User: What chemical problem does this site on bacterial ribosome-binding factor A pose?

Reply: A binder has to cover an oily helix face and neighboring strands while accommodating charges of both signs around them.

The target: MSNRVEKLNSEFKRYIAELLQKKVKDPRITEMYTILEVDCDKELTTAKVYVSVYSTDEQRAAQTFLAIKESEPLLRKEIGRSMHIRKVPQFVFIPDTTMKYAQKITELLNEISKD

The starting design, a 94-residue minibinder: SMMDRIFKKAQIYVIEELLNPKDDLDEMEMMDKYTKEFLKELKKLGEIGEYVRGMSEEEYRALGRMFNMVFAILYKLKNKDLEMLKKLYERLLQ

None of these binders has been made or tested, so all structures and binding effects are predictions.

User: The first candidate combines F7->H and K36->E. Binder F7 rests against target Y101, K104 and I105, and binder K36 pairs with target E6. Does binding get worse or better?

Reply: Much worse, most likely. The candidate has no reliable modelled placement, and the two mutations share any blame.

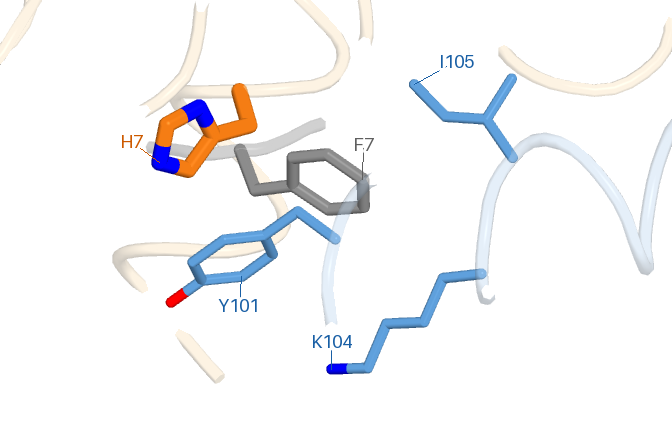
F7->H overlaid on the earlier pose near target Y101, K104 and I105, with the old side chain gray, the new orange and target residues blue. These views use one predicted model apiece and draw its polar contacts as dashes; the text goes by what most predictions agree on, which may be fewer bonds.

User: Binder Q11 lies against target I105, and binder A72 against target T34. Are Q11->T and A72->Q together harmful or helpful?

Reply: Harmful, by prediction. The docking becomes uncertain, so contacts cannot say which mutation is responsible.

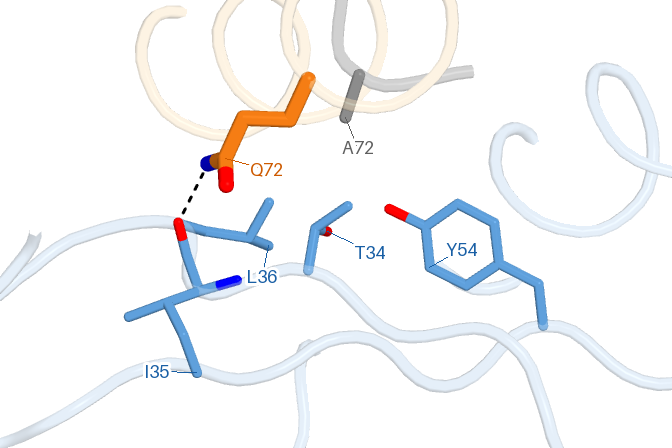
A72->Q beside target T34, I35, L36 and Y54.

User: D26, in a binder loop, forms a salt bridge with target R14. Does D26->Y strengthen, weaken or preserve binding?

Reply: Weakens it, by this estimate. No trustworthy pose emerges, but tyrosine cannot supply the negative charge that presumably suits R14.

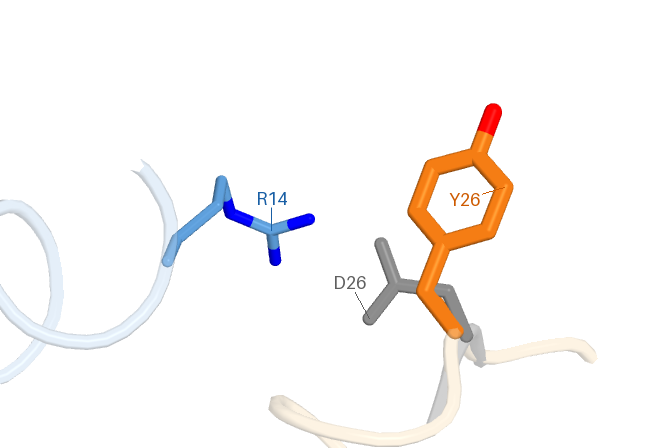
D26->Y overlaid on the earlier pose near target R14.

User: Take F7->M with R61->K. Binder F7 sits on the target helix, while R61 grazes target E37 and D39. Which binds more strongly, this candidate or the working design?

Reply: The working design, by a wide predicted margin. The candidate's placement is unresolved. Losing the flat aromatic ring may matter, but neither mutation is isolated.

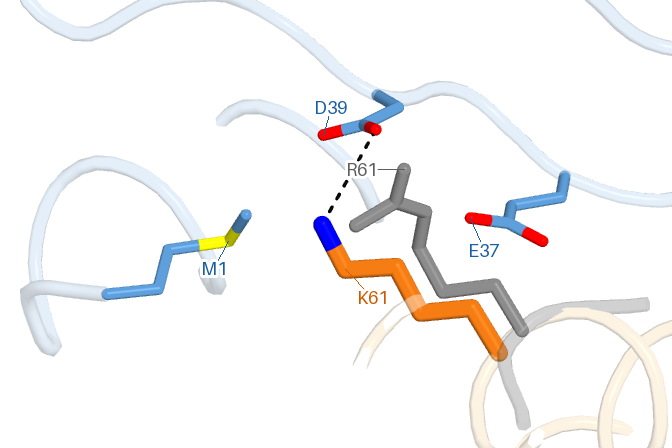
R61->K near target M1, E37 and D39.

User: Is F7->H alone, replacing the ring against target Y101, K104 and I105, likely to make the binder stickier?

Reply: No, likely far less sticky, with no dependable pose. This mutation suffices for a large predicted loss, perhaps because polar histidine suits the greasy patch poorly.

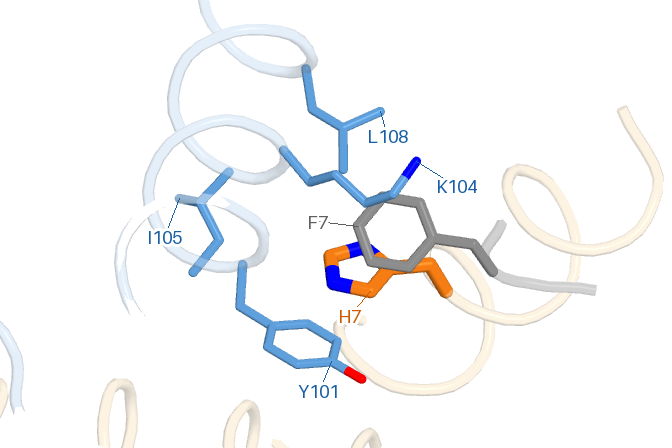
F7->H beside target Y101, K104, I105 and L108.

User: And K36->E alone, where the binder's lysine pairs with target E6: worse or better?

Reply: Worse, most likely. E36 finds no lasting partner, and binder F7 and V70 lose contact with target I105. Swapping attraction to E6 for like charges is a plausible cause.

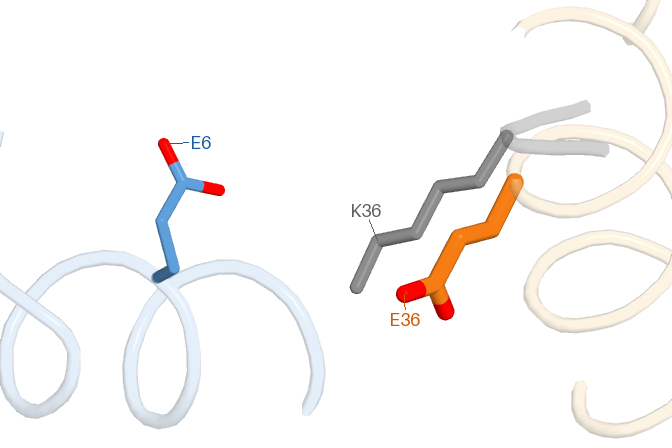
K36->E near target E6.

User: Binder M31 only brushes target K13, T34 and I35. Is M31->Q harmful or helpful?

Reply: Harmful in the model. Q31 hydrogen-bonds to target K13, but binder D32 loses its hydrogen bond to target S10. The new bond may merely trade one polar contact for another.

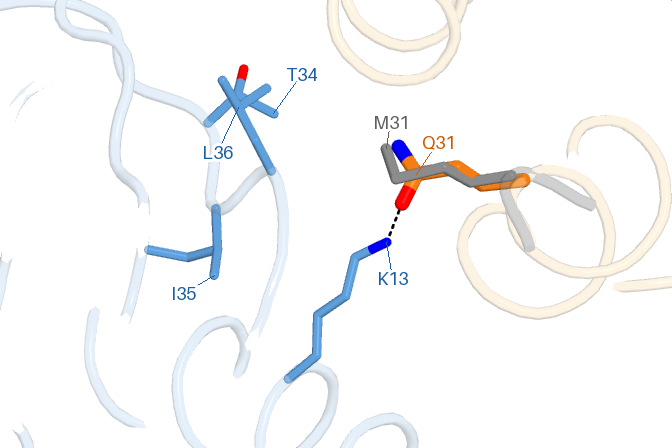
M31->Q among target K13, T34, I35 and L36.

User: I48, in the binder's third helix, has no persistent target contact. What is your estimate for I48->F?

Reply: It weakens binding greatly, by this estimate, and leaves the docking uncertain. Interface contacts don't explain that; the larger ring might disturb the binder's own packing.

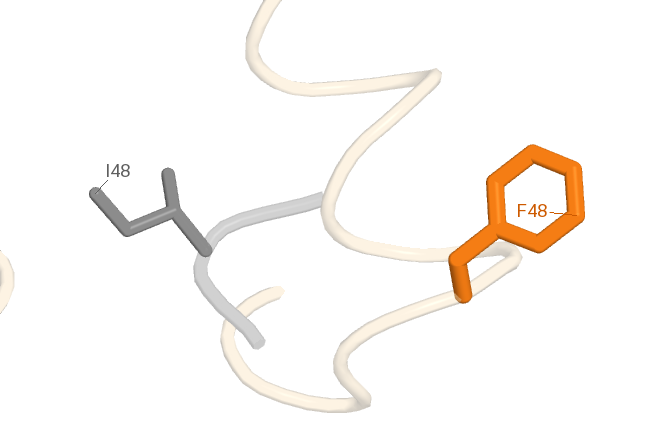
I48->F overlaid on the earlier pose, with no target residue close enough to draw.

User: Now F7->Y with R91->Y. Binder F7 meets target Y101, K104 and I105, while R91 has no regular partner. How does this rank against the working design?

Reply: The candidate appears stronger in the prediction and becomes the working design. Y7 keeps those contacts and adds a hydrogen bond to the backbone of target Y101. Y91 covers target L108 and I112, and nearby binder M84, K87 and L88 gain contacts. Both rings plausibly bury oily surface, though the credit cannot be divided.

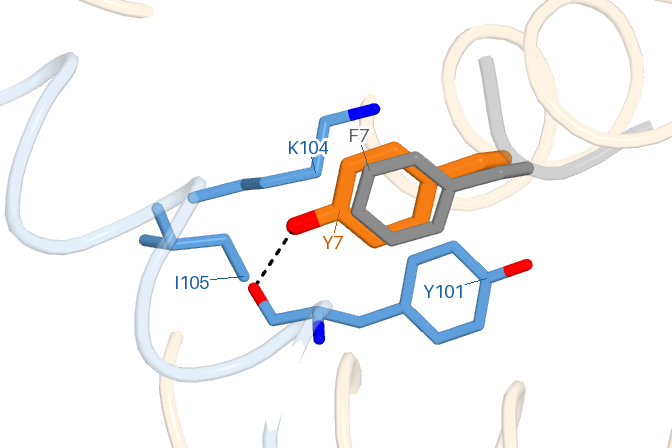
F7->Y beside target Y101, K104 and I105.

User: Binder I73, in the fourth helix, touches target Y54, A102 and I105. Is I73->F likely to make the binder stickier?

Reply: Yes, likely stickier, and it joins both tyrosines in the working design. F73 keeps target Y54 and I105, gives up A102, and reaches M32 and L109. The broader ring probably fills this hydrophobic space more fully. Binder D4 also gains a hydrogen bond to target Y101.

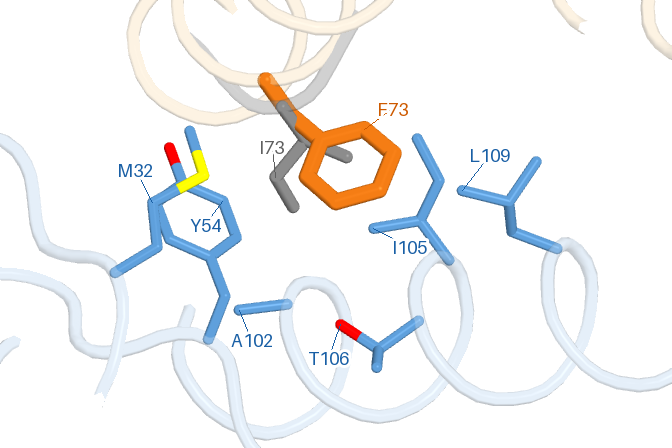
I73->F among target M32, Y54, A102, I105, T106 and L109.

User: Binder K76 leans on target M32. Does binding get worse or better with K76->A?

Reply: Much worse, most likely, and no convincing pose remains. Lysine's long hydrocarbon stem may cover M32 in a way that alanine cannot.

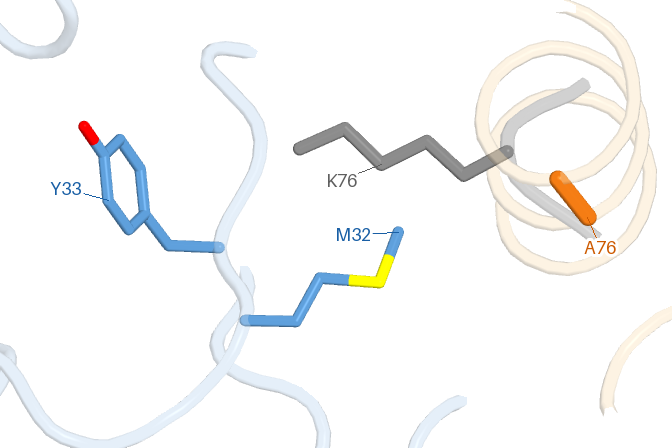
K76->A overlaid on the earlier pose near target M32 and Y33.

User: In the working design, M31 skims target K13 and T34, and R61 now forms salt bridges with target E37 and D39. Are M31->I and R61->K together harmful or helpful?

Reply: Harmful, as predicted. I31 makes no sustained contact, K61 hardly reaches the two acids, and binder D32 loses its salt bridge to target K13. Arginine's broad charged tip may span two acids better than lysine's, but either mutation could be responsible.

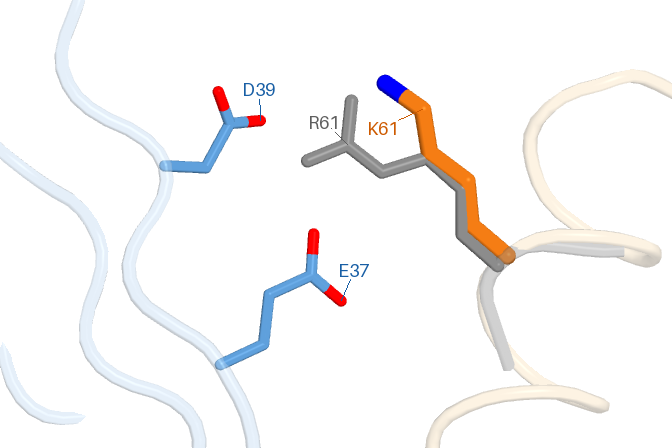
R61->K near target E37 and D39.

User: Binder Y7 now rests on target Y101 and hydrogen-bonds to the backbone of Y101 and I105. Does Y7->A strengthen, weaken or preserve binding?

Reply: Weakens it, by this estimate. A7 still touches Y101, but those hydrogen bonds disappear, and binder M69 loses its hold on target Y54. The ring and its hydroxyl may help seat the wider interface.

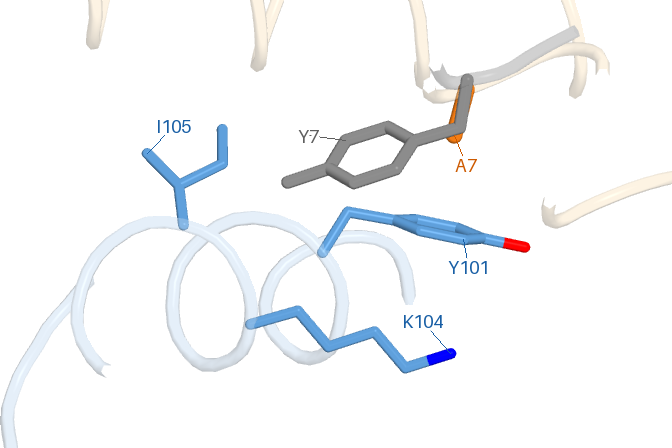
Y7->A beside target Y101, K104 and I105.

User: Binder A72 sits against target T34. How does A72->I rank against the working design?

Reply: The working design is predicted to bind far more strongly. I72 still touches T34, but contacts shift elsewhere: binder D4 loses its hydrogen bond to target Y101, and R65 and M66 lose packing against target D96 and T98. The branched side chain may nudge the helix out of place.

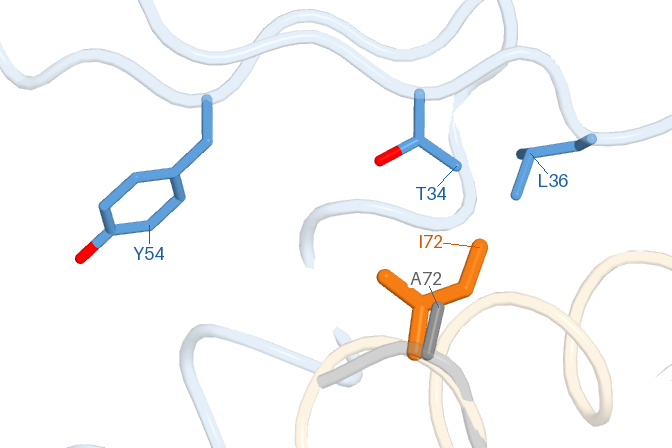
A72->I near target T34, L36 and Y54.

User: Is A72->Y, at that same contact with target T34, likely to make the binder stickier?

Reply: No, likely far less sticky. Y72 touches target M32, T34 and Y54 and hydrogen-bonds to the backbone of Y33, yet the same D4, R65 and M66 contacts vanish. Extra local contacts apparently cannot compensate for bulk here.

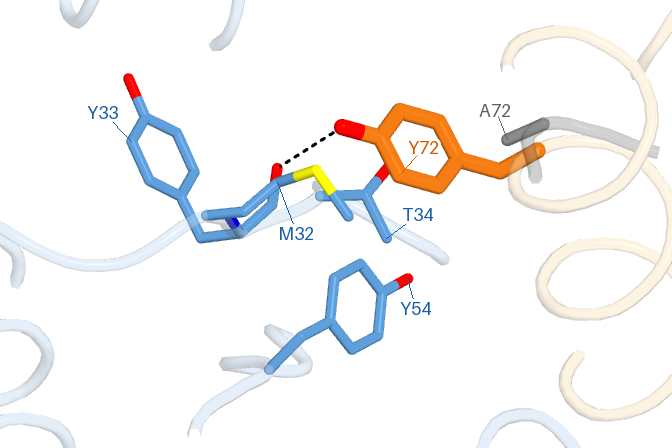
A72->Y among target M32, Y33, T34 and Y54.

User: Binder Q11 now just brushes target I105 and L108, and binder K87 lies on target I112. Is binding worse or better with Q11->Y and K87->V?

Reply: Much worse, most likely. Y11 packs against I105 and V87 keeps I112, but binder Y7 loses its hydrogen bond to the I105 backbone, and D4 its bond to target Y101. Y11 may crowd Y7, although neither mutation is isolated.

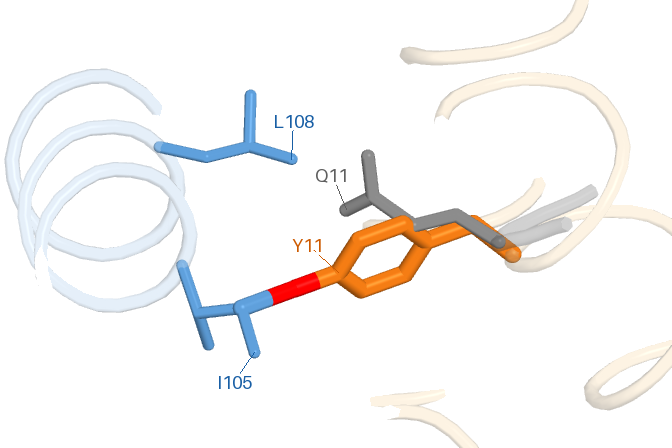
Q11->Y beside target I105 and L108.

User: Which design is best overall?

Reply: The one carrying F7->Y, I73->F and R91->Y. It is predicted to bind far better than the start, with a confidently modelled interface.

Its sequence: SMMDRIYKKAQIYVIEELLNPKDDLDEMEMMDKYTKEFLKELKKLGEIGEYVRGMSEEEYRALGRMFNMVFAFLYKLKNKDLEMLKKLYEYLLQ

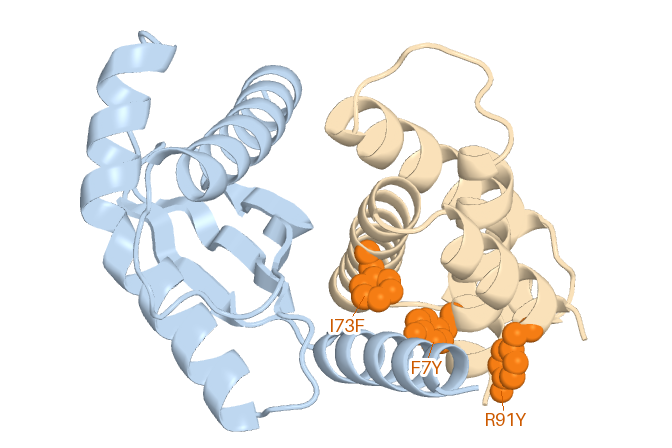
The final complex, with the target pale blue, the binder pale orange and the side chains that differ from the start as orange spheres.

User: What does this target want from a binder?

Reply: The predictions favor aromatic and oily coverage of the target helix from Y101 to I112. That means phenylalanine at binder position 73, reaching across to target M32 and Y54, and tyrosines at 7 and 91, whose benefit appears as a pair. Binder M69, L77, M84 and L88 complete this surface. Position 76 favors a long side chain over target M32, while 72 favors a small one against T34.

Around that core, the models favor complementary charges: binder D26 and D32 facing target R14 and K13, and binder R61 and R65 facing target E37, D39 and D96. They disfavor histidine or alanine at binder position 7, tyrosine at 26, glutamine at 31, glutamate at 36, phenylalanine at 48, alanine at 76 and bulk at 72.